Side chain swaps in a minibinder for a START-like domain

The surface this binder covers on its target, a START-like domain-containing protein, centers on a helix that presents leucine and tyrosine among polar and acidic residues. Beside it lies a patch of loops and strand carrying tryptophan and aspartate. The binder is a helical miniprotein of 63 residues. Nothing here is measured in a lab: the structures and all effects on binding are computed predictions.

Target sequence: MSKKQIYTLEYPVRCSPAILYEFLSTPAGLQEWFADKVDERDNVFSFSWNGGTPDKAELIEKELDKYVRYRWLHLAKEEYFEFRIEKTEITNQTILVIKDFAEKGEIKDQSQLWEYQVKDLFHRLGN

Starting binder: SEEERRMKAEALRELRALREAFEAKGDTEIADFAQALINSVENGGSLDLAQSIMNFLFRRARQ

Computed backbone of the complex, before any changes:
Amino acid sequence: MSKKQIYTLEYPVRCSPAILYEFLSTPAGLQEWFADKVDERDNVFSFSWNGGTPDKAELIEKELDKYVRYRWLHLAKEEYFEFRIEKTEITNQTILVIKDFAEKGEIKDQSQLWEYQVKDLFHRLGN
Amino acid sequence: SEEERRMKAEALRELRALREAFEAKGDTEIADFAQALINSVENGGSLDLAQSIMNFLFRRARQ
Repeated sequence: MSKKQIYTLEYPVRCSPAILYEFLSTPAGLQEWFADKVDERDNVFSFSWNGGTPDKAELIEKELDKYVRYRWLHLAKEEYFEFRIEKTEITNQTILVIKDFAEKGEIKDQSQLWEYQVKDLFHRLGN
Repeated sequence: SEEERRMKAEALRELRALREAFEAKGDTEIADFAQALINSVENGGSLDLAQSIMNFLFRRARQ
């Protein structure tokens, strides 16, 4: 049994929740930053890189302009990754919150990958 | 296993090519990221994570 742990990352961004949600929840939006090709049917997303075999994830939970949660079909059912949109209380700044699962020894490298991917996302959003 | 060893060797070959490509482009930060992954794979790191990072590196290389 894998001993994966949940971990959370937070990234401030200058972007409306509606625009950010679009880039996190749609094939066209995800194709801008997350994968080379993204297709969706019946809440199952197919992600492809460099013409390779697609990885599939089910969109298992969502709330418009608030969050989306995906589960990779090849992994355990309790594992997911989630994009959540928050506002800070003081500055009313938009925060992208990512929750993911990884083995303890891999969280650092997985977090570094998220950081680079989020930088690409924010660049596409004009940040 | 023999299959796992072959997959690891193939992954390392691809990662080294990616590192060299980013070095040639002057993207030392991303080249260092590729090197960190090479080190991880050599020390028994997950091939699933390696594939995820390689997917990112291939995409970045085409930009």

At the start, the binder's second helix sets Glu29, Ile30 and Phe33 against target Tyr116. Its third helix lays Leu49, Ile53 and Phe56 along the target helix, while Arg59 and Arg62 form salt bridges with target Asp36, and Arg60 with target Asp120. Each step makes a swap in the baseline, meaning the best design so far, and is judged against it.

Q: What happens when binder isoleucine 30 changes to methionine?

A: The calculation strongly favors the swap, and Met30 enters the baseline. Both side chains rest against target Tyr116 from the second helix, so the contacts alone do not explain the gain. Methionine is unbranched and flexible, and may settle more comfortably against the aromatic ring.

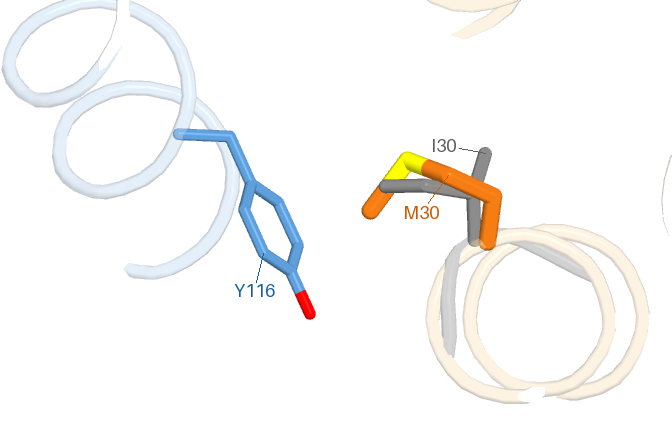
Isoleucine 30 to methionine beside target Tyr116, with the old side chain in gray, the new one in orange and the target in blue. Dashes in these pictures mark polar contacts in a single prediction; the text follows the consensus of the predictions, so the two can differ.

Q: How does leucine 49 to tyrosine fare?

A: It is strongly disfavored, so leucine stays. Leu49, early in the binder's third helix, lies against target Glu106 and Gln110. The tyrosine variant has no reliable predicted placement, and one can only infer that its large ring fits this spot poorly.

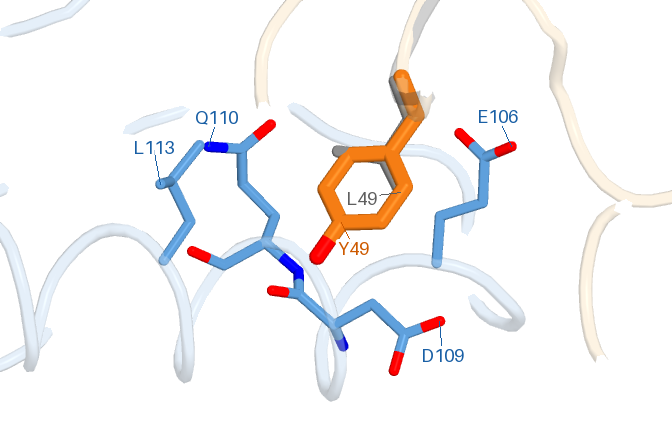
Leucine 49 to tyrosine, overlaid on the earlier pose, with target Glu106, Asp109, Gln110 and Leu113.

Q: What about glutamate 29 to phenylalanine, in the second helix?

A: This swap is heavily disfavored by the calculation and is dropped. Binder Glu29 both leans on target Tyr116 and hydrogen bonds to it. Phenylalanine cannot make that bond, though the variant's position is too uncertain to show what it does instead.

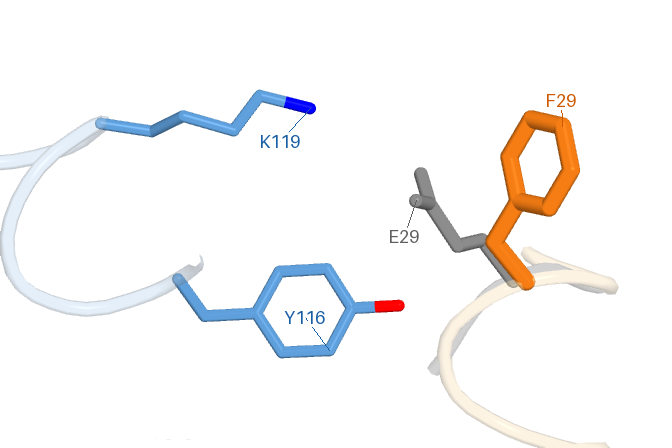
Glutamate 29 to phenylalanine, overlaid on the earlier pose, with target Tyr116 and Lys119.

Q: And glutamate 29 to isoleucine?

A: The calculation strongly disfavors this too, and Glu29 remains. Again no dependable arrangement of the complex emerges. Aromatic and aliphatic replacements fare alike, which suggests that this position beside target Tyr116 prefers a polar or acidic group.

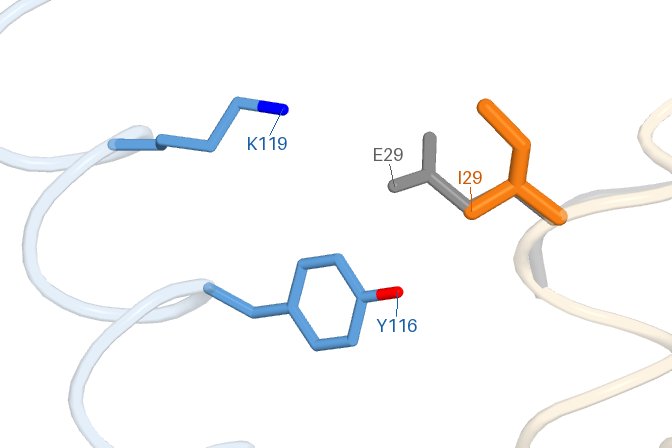
Glutamate 29 to isoleucine, overlaid on the earlier pose, with target Tyr116 and Lys119.

Q: What does leucine 49 to arginine do?

A: It is disfavored by a wide margin, leaving the baseline unchanged. Arginine touches target Glu106 and Gln110 as leucine does, but forms no salt bridge with the glutamate. Elsewhere, binder Arg59 no longer sits near the like charge of target Arg124, which hardly explains a loss. A long, charged chain may be a poor substitute for compact, nonpolar packing.

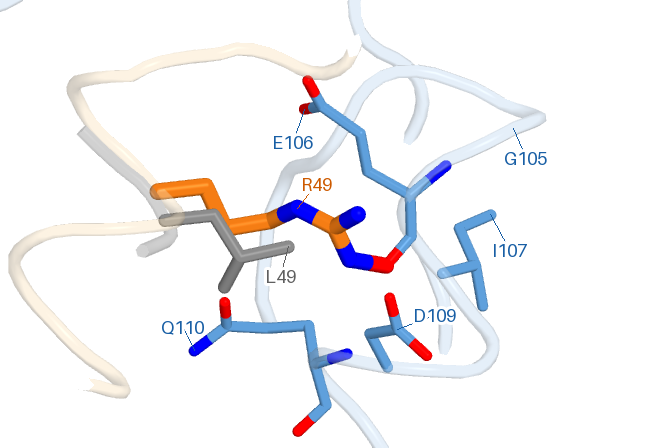
Leucine 49 to arginine among target Glu106, Asp109 and Gln110.

Q: How is isoleucine 53 to leucine received?

A: The swap is strongly disfavored and is set aside. Ile53, in the binder's third helix, meets target Leu113, whereas the leucine variant cannot be placed with confidence. The two side chains are isomers, so shape is the likely issue: leucine branches farther from the backbone and may crowd the target.

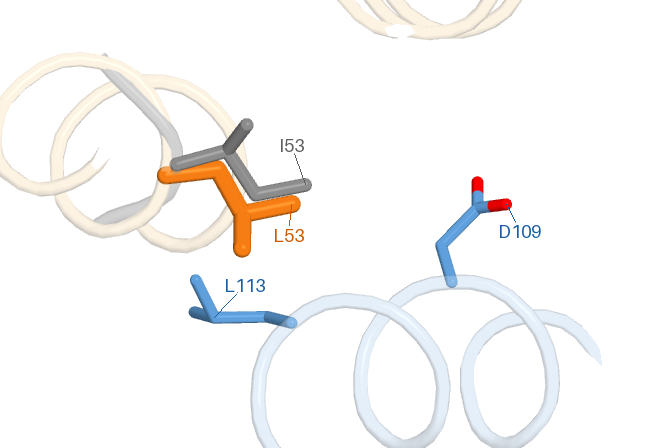
Isoleucine 53 to leucine, overlaid on the earlier pose, with target Asp109 and Leu113.

Q: What comes of asparagine 55 to leucine?

A: The calculation heavily disfavors it, so asparagine is kept. Binder Asn55 sits against Trp49 in a target loop, and with leucine the modelled complex becomes uncertain. The side chains are similar in size, so the polar amide may be what matters, even next to a tryptophan.

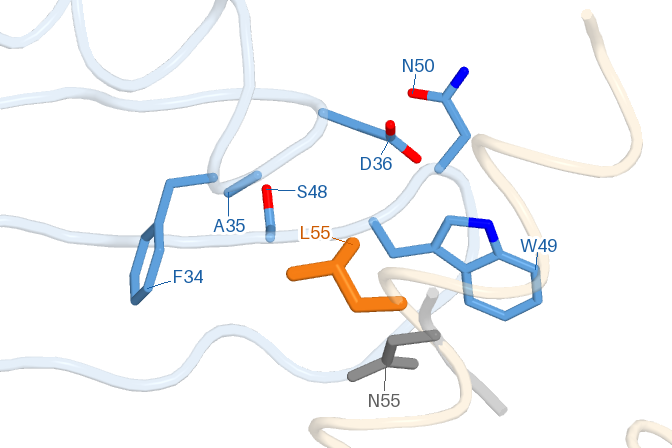
Asparagine 55 to leucine near target Asp36, Trp49 and Asn50.

Q: What about phenylalanine 58 to serine, late in the third helix?

A: This is favored by the calculation, and Ser58 joins the baseline. Phe58 contacts target Asn50, while serine makes no lasting contact. Its neighbors adjust: binder Arg59 now reaches target Trp49, and binder Arg62 trades a hydrogen bond to Asn50 for packing against it. Removing the ring plausibly gives these arginines room.

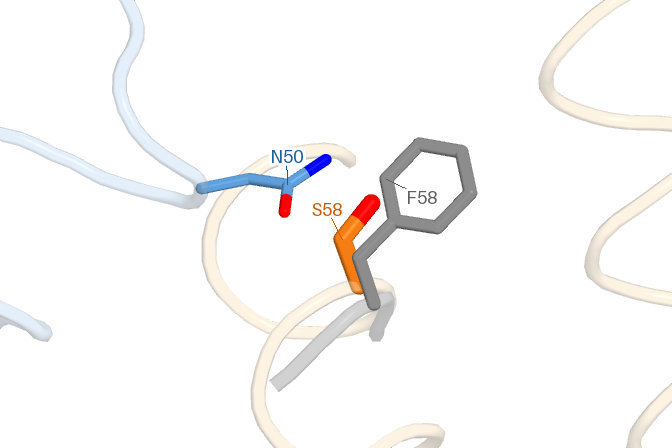
Phenylalanine 58 to serine beside target Asn50.

Q: How does leucine 49 to phenylalanine turn out?

A: It is strongly disfavored, and Leu49 stays. The ring keeps leucine's contacts with target Glu106 and Gln110 and adds Asp109, so touching more of the target is no guarantee of improvement. Tyrosine, arginine and phenylalanine are all larger than leucine, which points to a size limit here.

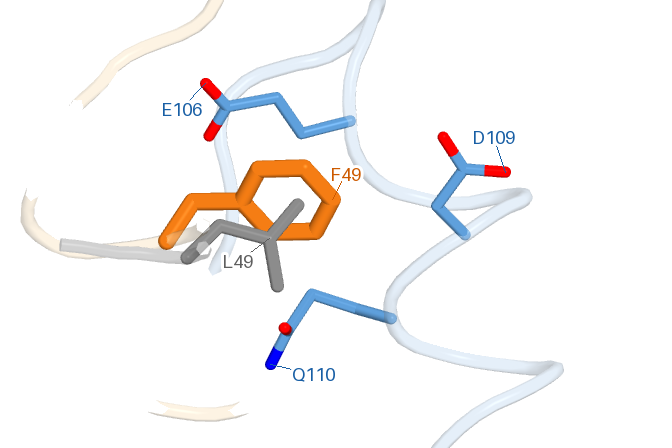
Leucine 49 to phenylalanine with target Glu106, Asp109 and Gln110.

Q: What follows from phenylalanine 56 to valine?

A: The calculation disfavors the swap by a large margin, and the baseline holds. From the third helix, binder Phe56 spans target Leu113, Tyr116 and Gln117. The valine variant has no trustworthy pose, probably because so short a side chain cannot cover that surface.

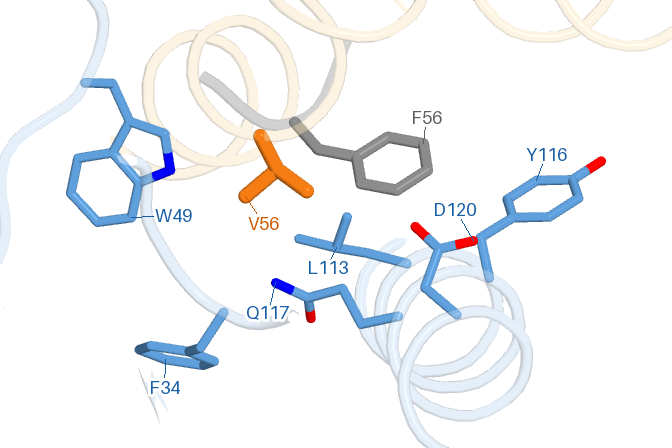
Phenylalanine 56 to valine, overlaid on the earlier pose, with target residues including Leu113, Tyr116 and Gln117.

Q: And isoleucine 53 to glycine?

A: Glycine is favored and is carried forward. Contact between position 53 and target Leu113 nearly vanishes, while binder Leu49 gains contact with target Asp109. Glycine usually costs a helix some stability, but here it may let the two proteins settle closer. A cramped site would also fit the result for leucine at this position.

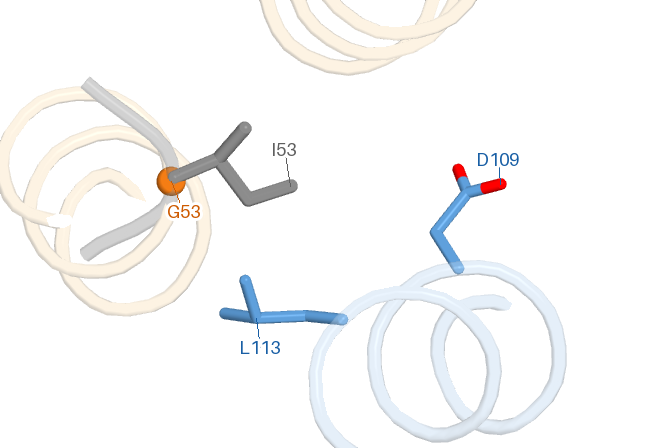
Isoleucine 53 to glycine opposite target Asp109 and Leu113.

Q: What does glutamate 14 to threonine do?

A: The calculation is essentially indifferent, so Glu14 stays. This position lies in the binder's first helix, and neither side chain makes sustained contact with the target.

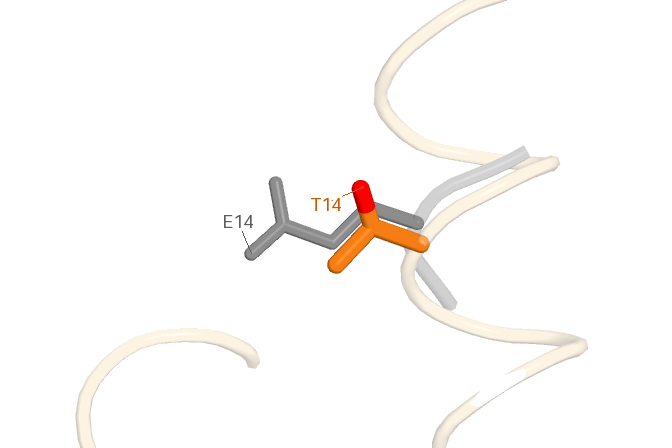
Glutamate 14 to threonine, with no target residue near enough to draw.

Q: How does glutamate 29 to aspartate fare?

A: It is neither favored nor disfavored, and the baseline keeps glutamate. The shorter acid loses the hydrogen bond to target Tyr116 and only grazes that residue, while binder Asp48 gains a hydrogen bond to target His74. That gain may compensate, or acidic character may matter more at position 29 than the bond itself.

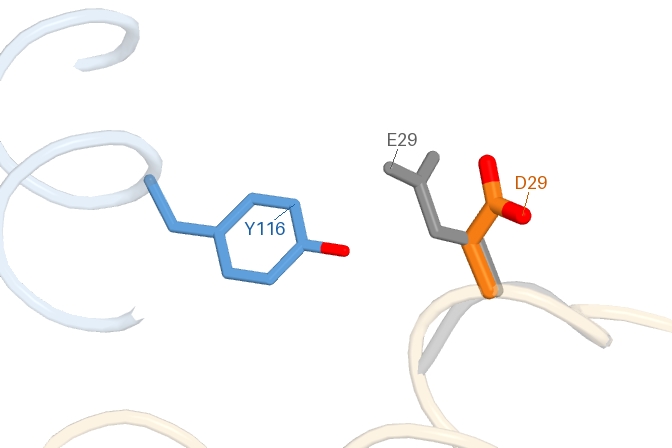
Glutamate 29 to aspartate beside target Tyr116.

Q: What about asparagine 55 to glutamine?

A: The result is about even, and the swap is not adopted. Glutamine preserves the contact with target Trp49 and adds a hydrogen bond to the target's Asp55, but binder Arg59 loses its bond to the backbone of target Glu32. These changes may cancel. Set beside the leucine result, this suggests that either amide suits the site.

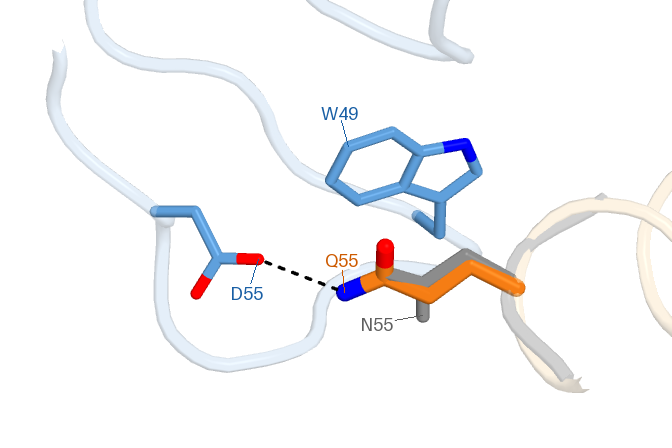
Binder asparagine 55 to glutamine with target Trp49 and Asp55.

Q: What happens with glutamate 23 to lysine?

A: The calculation shows no real preference, so Glu23 remains. Neither residue engages the target from this spot on the first helix. Binder Arg59 is no longer close to target Arg124, but easing that like-charge pairing brings no evident benefit.

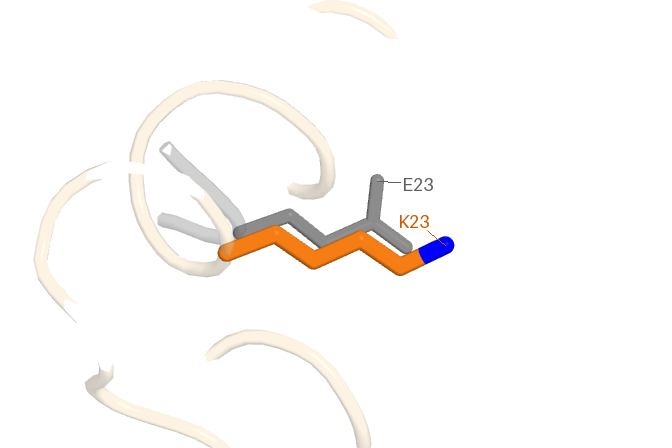
Glutamate 23 to lysine, with no target residue close enough to show.

Q: How does aspartate 48 to methionine come out?

A: It is disfavored by the calculation, and aspartate is retained. At the start of the third helix, binder Asp48 only brushes target Lys4, His74 and Leu75. Methionine packs against target Trp72 and Leu75, and binder Arg59 again loses its proximity to target Arg124. These contacts do not explain the decline, though an acid may help stabilize the beginning of the helix.

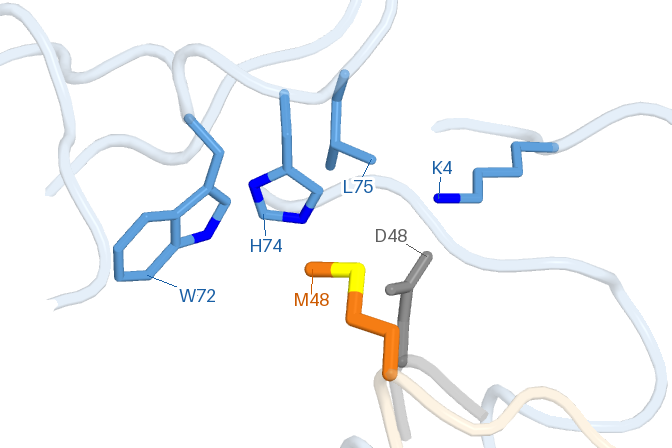
Aspartate 48 to methionine near target Lys4, Trp72, His74 and Leu75.

The best design of the series combines isoleucine 30 to methionine, phenylalanine 58 to serine and isoleucine 53 to glycine. The calculation strongly favors it over the start, and its interface is predicted with confidence.

Final binder: SEEERRMKAEALRELRALREAFEAKGDTEMADFAQALINSVENGGSLDLAQSGMNFLSRRARQ

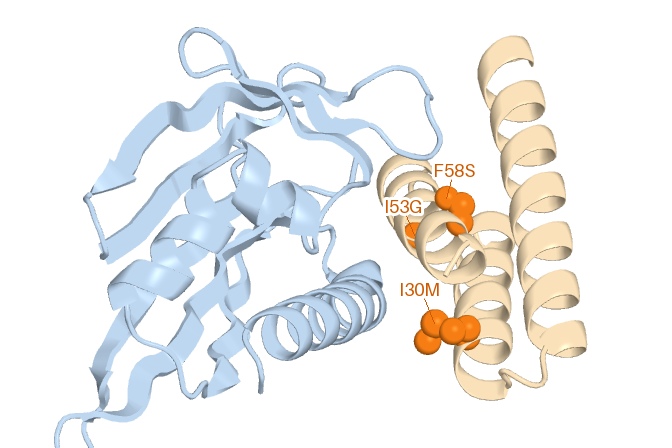
The whole final complex, with the target in pale blue, the binder in pale orange and the side chains that differ from the start as orange spheres.

For this target, the predictions favor nonpolar cover over its Leu113 and Tyr116, supplied by binder Met30, Phe33 and Phe56. Position 30 does better with methionine than isoleucine, and position 56 with a ring than with valine. Nearby, they favor an acid at binder position 29, leucine at 49 and an amide at 55, with very small residues at 53 and 58, where making room seems to help the neighbors.

Polar contacts frame the modelled interface: binder Ser46 hydrogen bonds to target Glu106, Arg59 and Arg62 pair with target Asp36, and Arg60 pairs with target Asp120. Like Phe33, these binder residues are never swapped, so their importance is inferred from the structure alone. The predictions argue against side chains larger than leucine at 49, leucine at 53, shrinking Phe56, and hydrophobic replacements for the polar residues at 29, 48 and 55.